# Recognizing a helical surface on BshB1

The site considered here on BshB1, a bacillithiol biosynthesis deacetylase from Clostridia, poses a problem of mixed chemistry. Glycines and alanines leave stretches of helix with little side chain to grip, while aromatic rings and charged loop residues lie close by. A binder must cover both kinds of surface and accommodate the polar groups around them.

Target sequence: MEPVDLIAFGAHPDDVEIGCGGLLMRSIATGYRVGIVDLTRGEMASTGTVAIRREESQKAAEVLGVNWRINLELPDRGITINDESLSKVVRILREARPRLIVAPYWEDRHPDHVACSQLVTEAHFNARLYKYLPELPPHQPRLIYYFLNHYQVEASFIVDISDYFEEKVKAIFCHYSQFGPAPEPTSLNTGAFMGAIRGWNQAWGALIGCTYGEGFYSKEALAIPDPVALLGGGSQAMPVRRNR

Starting binder, a 66-residue minibinder: GLTPEQQAFVDEQADRVINRWGAKGLMPDDMAEMVRDTAAMLMRQGHPRAVRLFAQALLDEFDERY

A model of the two together, with the target as the first chain:
């Protein structure tokens, strides 16, 4: 795979689109290279097939404009942290050499989101160890951020995705076997979950004075080299005070 | 914790969503819990306008689909 500036990790195909699709498109529009890694094929889903979901993921990658998308083929509902899974992630980090990675937040109702978060976090630590997989030169991404797919925690920062929200929705709907109409309704295809996604993104947007936002958590304090520059020339560059 | 007034507001906003979707049998318990948790968390962070926007997005989605 070619080197990139940012890799987003998801447990299942569609997780990255839902959690940080706006960040990815904004980064690409800014001139950064972006990759996606899905840990599983989503084969335990009640709708679709592995083959259909693979095609949907490729179409979503095209809508997002990412440089590449790969799947690690770890078992759905069976993600474990071991030498095989850790080495697969560390190899990607050392080959693609991203400066930033994003993964799901580690507190989630879905155990695969938790497992994905933990695996990527541990691989990030191991990626610097020169005796671990010594055939590949060490590379530790400078930061890891955690995307929020609902209000698990107060976001450390929010990215304005207002210009990318409609394309984000289009990318999510590329996963048509999950979100499109079907003879039997699921929690994903009735519209309630899509309404929740829109609502979360609007709520985050409201916190920073824009229409749509994506929330992220950082374990590290954020270094801001130029706080005046954050107020830039954009029409909605200024933070909005919390509503009471 | 939320004041009684804040809790009443959160419950009102969440109930609008849950009842609208629930009338069609389209609000499973786990989704209803997520709706309530989101509204409560936004309110605990001092964001009543964000609570309204969240609820309205779900109501708008229902009205567009059904």
């Amino acid at each position: 795979m070619e080197p990139v500036d940012l890799i987003a990790f998801g447990a299942h195909p569609d997780d990255v689109e839902i959690g940080c699709g706006g960040l990815l498109m904004r980064s690409i529009a800014t001139g950064y290279r972006v990759g996606i890694v899905d840990l599983t094929r989503g084969e335990m889903a009640s709708t679709g097939t592995v083959a259909i979901r693979r095609e949907e993921s490729q179409k979503a990658a095209e809508v997002l404009g990412v440089n590449w998308r790969i799947n690690l083929e770890l078992p759905d509902r069976g993600i474990t942290i071991n030498d095989e899974s850790l080495s697969k992630v560390v190899r990607i980090l050392r080959e693609a050499r991203p400066r930033l990675i994003v993964a799901p937040y580690w507190e989630d109702r879905h155990p695969d989101h938790v497992a994905c978060s933990q695996l990527v976090t541990e691989a990030h630590f191991n990626a610097r160890l020169y005796k671990y997989l010594p055939e590949l030169p060490p590379h530790q991404p400078r930061l890891i951020y955690y995307f929020l797919n609902h209000y698990q925690v107060e976001a450390s920062f929010i990215v304005d995705i207002s210009d990318y929200f409609e394309e984000k929705v289009k990318a999510i709907f590329c996963h048509y076997s999950q979100f499109g109409p079907a003879p039997e309704p699921t929690s994903l295809n009735t519209g309630a979950f899509m309404g929740a996604i829109r609502g979360w993104n609007q709520a985050w947007g409201a916190l920073i004075g824009c229409t749509y936002g994506e929330g992220f958590y950082s374990k590290e304090a954020l270094a801001i080299p130029d706080p005046v520059a954050l107020l830039g020339g954009g029409s909605q560059a200024m933070p909005v005070r919390r509503n009471r | 914790g939320l004041t009684p007034e804040q809790q009443a507001f959160v419950d009102e906003q969440a109930d609008r969503v849950i009842n609208r979707w629930g009338a069609k049998g389209l609000m499973p318990d786990d989704m209803a819990e997520m709706v309530r948790d989101t509204a409560a968390m936004l309110m605990r962070q001092g964001h009543p306008r964000a609570v309204r926007l969240f609820a309205q997005a779900l109501l708008d989605e229902f009205d567009e689909r059904y």

All structures and binding effects described here are predicted by computation, and none has been measured. Each design is made from, and compared with, the best one so far, called the template.

## The third helix and the flanking charges

The first design combines F54L and Y66L, and it ranks worse than the template. In the binder's third helix, L54 still lies against target G199 and W200, as the phenylalanine does. At the binder's tail, Y66 hydrogen-bonds to the backbone of target T190, whereas leucine makes no lasting contact. Either the smaller packing surface or the missing bond could be responsible.

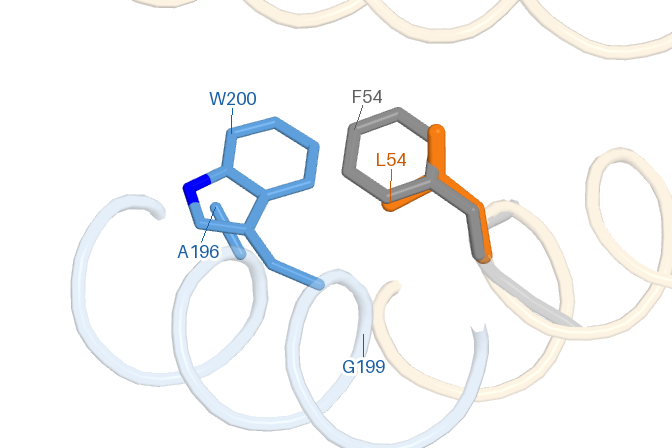
F54L beside target A196, G199 and W200, with the old side chain gray, the new one orange and target residues blue. Each close-up shows one of several predicted models, with close polar atoms joined by dashes; a bond that most other predictions lack is treated as absent in the text.

With M41I and F54N, predicted affinity falls. In the binder's second helix, I41 keeps methionine's contact with target Y151. N54 touches target G199 but no longer reaches W200. A small amide is plausibly a poor substitute for a ring on this nonpolar surface, although M41I may contribute.

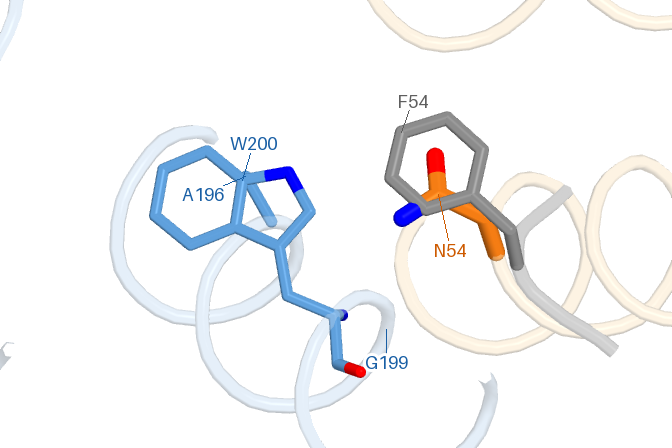
F54N with target A196, G199 and W200.

Q45D alone ranks far worse. Binder Q45, in the second helix, rests against target E154, and with aspartate the complex cannot be modelled reliably. Repulsion between neighboring carboxylates is a reasonable inference.

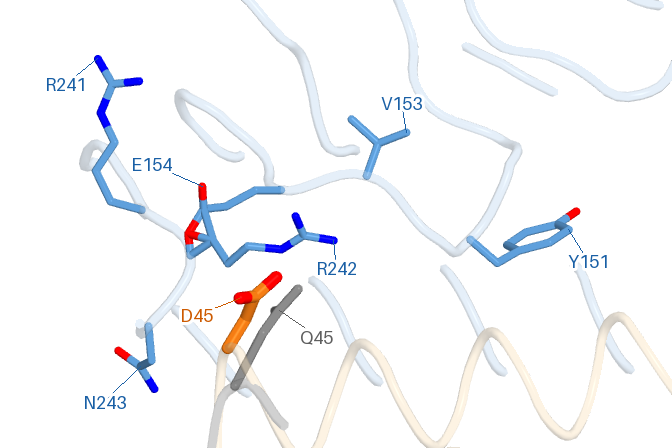
Q45D near target Y151, V153 and E154.

R49D, A50T and A57Y together are strongly disfavored by the calculation. In the template's third helix, R49 grazes target A206, A50 sits against target A203 and A57 against target R198. Enlarging the alanines may crowd the interface, but the new binding geometry is too uncertain to single out a cause.

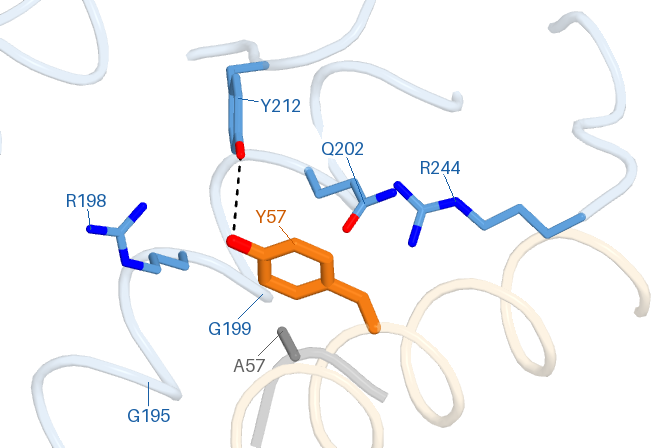
A57Y among target G195, R198, G199 and Q202.

The combination E33Q, R49H and A57E is predicted to weaken binding. Binder E57 and E61 both form salt bridges with target R198. However, neutralizing binder E33 removes its salt bridge with target R109, and H49 loses arginine's faint contact with target A206. The new charge pairs evidently do not offset the costs.

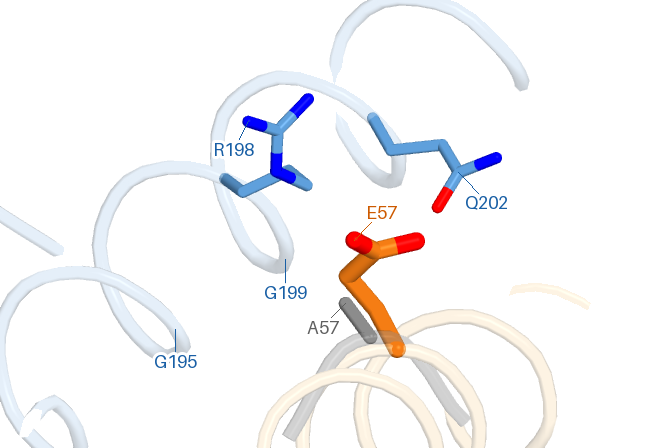
A57E with target R198 and G199.

## The aromatic patch

L42F ranks better. Leucine at this position of the second helix touches target Y151 and A203, and phenylalanine extends the contact to W200, W204 and L207. The larger ring appears to fill a hydrophobic recess more completely, outweighing the loss of the hydrogen bond from binder T38 to target W200. This design becomes the template.

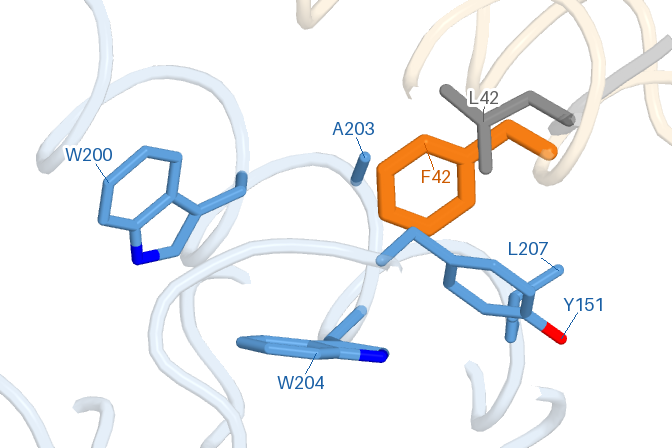
L42F among target Y151, W200, A203, W204 and L207.

## The glycine and alanine surface

L58F leaves predicted affinity about the same. Either side chain, projecting from the third helix, covers target A192, G195 and A196. The ring finds no new partner on this shallow surface, which may explain why extra bulk brings nothing. The template keeps L58.

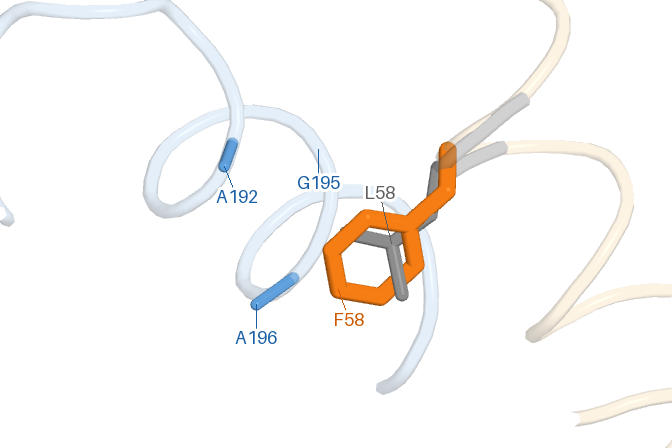
L58F over target A192, G195 and A196.

A design with W21Y, T38S and L58I is favored by the calculation. In the binder's first helix, Y21 gives up tryptophan's contact with target T190, keeps G191 and A192, and adds a hydrogen bond to the G191 backbone. Binder S38 restores the bond to target W200 that T38 lacks in the template, while I58 covers the same residues as leucine. Binder R44 also gains a bond to the backbone of target Q152. Better hydrogen bonding is a plausible cause, though no replacement is isolated. All three are carried forward.

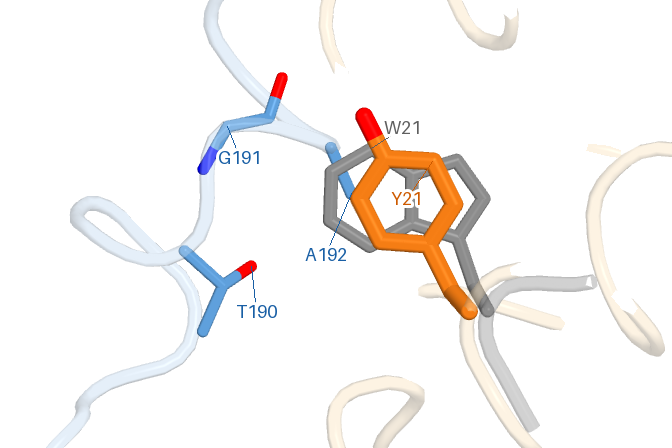
W21Y beside target T190, G191 and A192.

Predicted affinity rises with E61S and R65Y, both late in the third helix. Glutamate lies against target G191 and G195, whereas serine hydrogen-bonds to the G191 backbone. Y65 forgoes arginine's bond to the backbone of target N189 but stays against T190 and G191, and binder Y66 now packs against T190 too. Glycine leaves its backbone accessible, which may suit a short hydroxyl and a flat ring better than long charged chains. The pair joins the template.

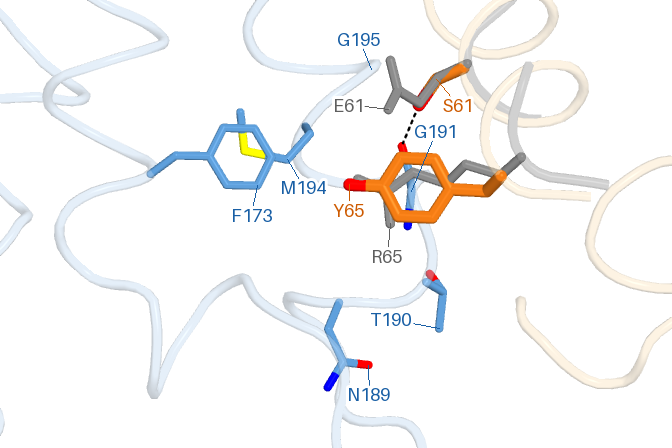
E61S and R65Y near target N189, T190, G191 and G195.

## The acidic edge and the binder's tail

Q45L on its own ranks worse. The template's glutamine touches target E154 and L207, while leucine touches E154 and W204. The salt bridge from binder R44 to target E154 disappears, as does the bond from binder Y21 to target G191, although binder D37 gains a salt bridge with target R109. A nonpolar side chain may disturb the polar arrangement around E154.

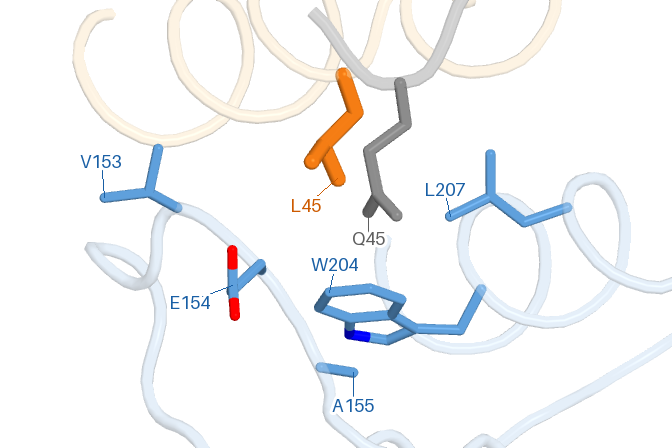
Q45L with target E154, W204 and L207.

D29E, Q45L and Y66H are together predicted to weaken binding. Binder position 29 has no persistent target contact with either acid, and H66 preserves the bond to the target T190 backbone. L45 lies against target W204 and L207, and binder R44 again loses its salt bridge with E154.

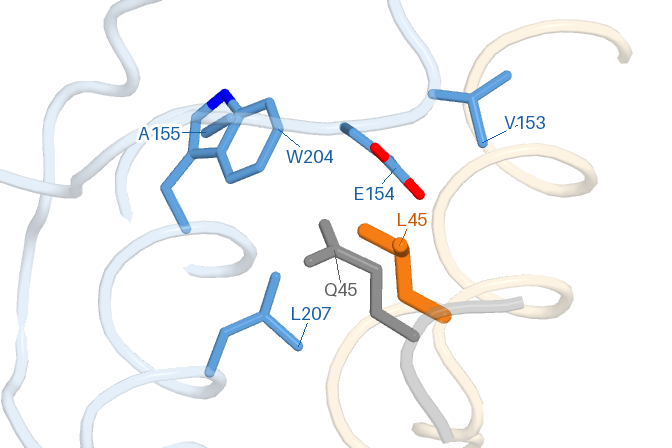
Q45L near target E154, A155, W204 and L207.

The calculation also disfavors Q45L paired with Y66H alone. Here L45 touches target E154 but not L207, and the same salt bridge is absent. New contacts from binder Y65 to target N189 and the F179 backbone do not appear to compensate.

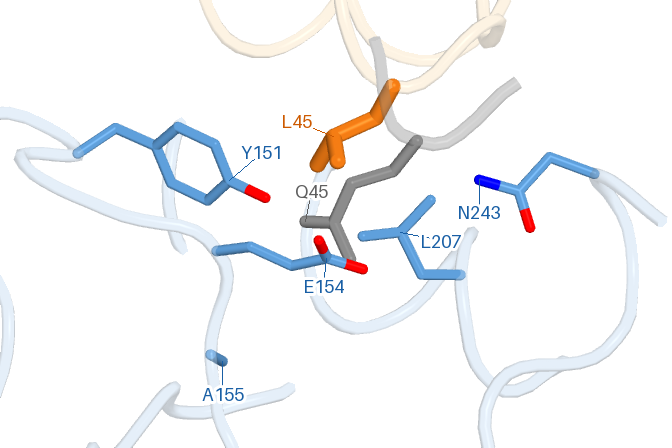
Q45L near target Y151, E154 and L207.

Y66H by itself ranks level with the template, which is retained. Histidine loses tyrosine's packing against target T190 but keeps the backbone hydrogen bond, suggesting that the bond matters more than ring size. This result points to Q45L as the liability in the two preceding designs.

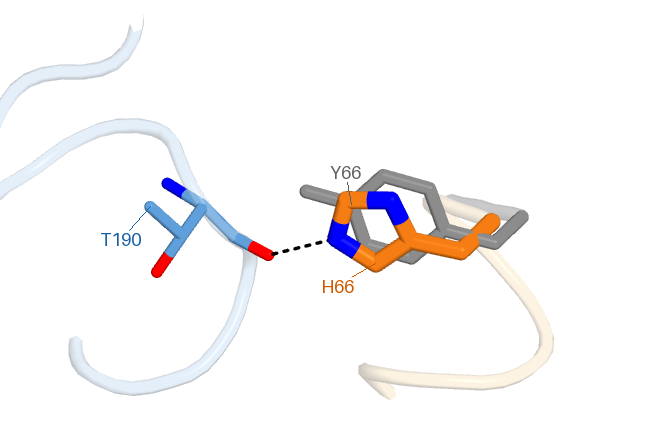
Y66H beside target T190.

## Across the interface

With F42Y, F54P and Y65F, predicted affinity falls sharply. Binder Y42 retains target A203 but loses W200 and W204, perhaps because its hydroxyl is hard to bury. P54 loses target A196, and proline, lacking a backbone NH, tends to disrupt a helix. Binder F65 keeps tyrosine's contacts with target T190 and G191. The first two replacements are the likelier causes, but their effects cannot be separated.

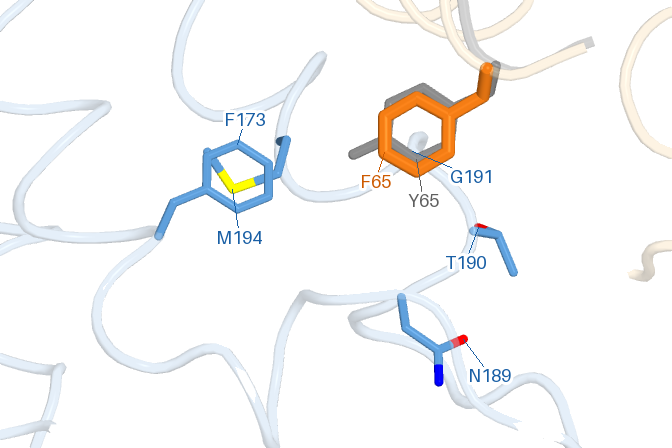
Y65F with target N189, T190 and G191.

P4E with Q45L ranks worse. Position 4, in the binder's first helix, stays clear of the target with either residue. L45 trades target L207 for W204, and the salt bridge between binder R44 and target E154 is lost, as in every design carrying this leucine.

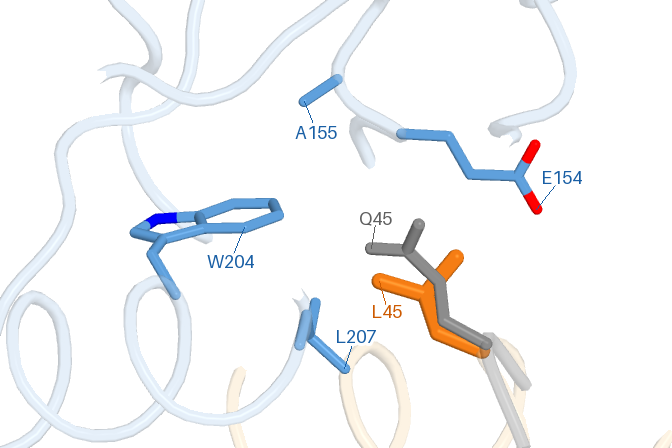
Q45L among target E154, A155, W204 and L207.

## The assembled interface

The best design carries W21Y, T38S, L42F, L58I, E61S and R65Y. It ranks far better than the starting binder, and its interface is modelled with confidence.

Final sequence: GLTPEQQAFVDEQADRVINRYGAKGLMPDDMAEMVRDSAAMFMRQGHPRAVRLFAQAILDSFDEYY

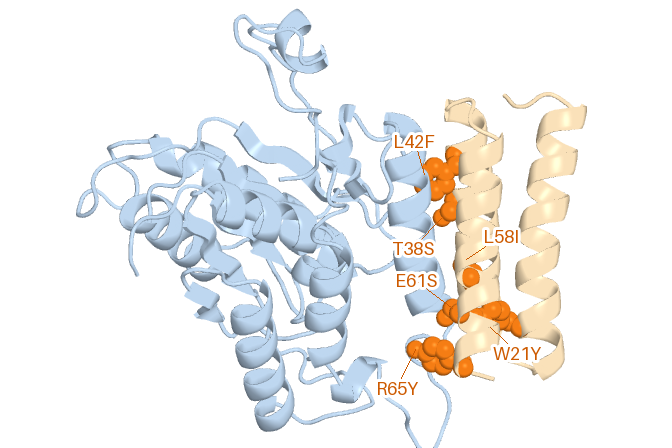
The final complex, with the target pale blue, the binder pale orange and side chains that differ from the start as orange spheres.

The predictions favor a hydrophobic center, with binder F42 against target W200, A203 and W204, supported by M34, M41 and probably F54. Over target A192, G195 and A196, an aliphatic residue at binder position 58 suffices. Around this center, the favored designs supply hydrogen bonds: binder Y21 and S61 to the target G191 backbone, S38 to target W200, and tyrosine or histidine at 66 to the target T190 backbone, with Y65 packed alongside. At the edges they pair binder E33 with target R109 and binder R44 with target E154, next to a neutral, polar Q45.

The clearest choices to avoid are aspartate and leucine at binder position 45. Evidence from combined replacements also argues, less firmly, against removing the ring at 54, adding a hydroxyl to the ring at 42, neutralizing E33, or enlarging A50 and A57.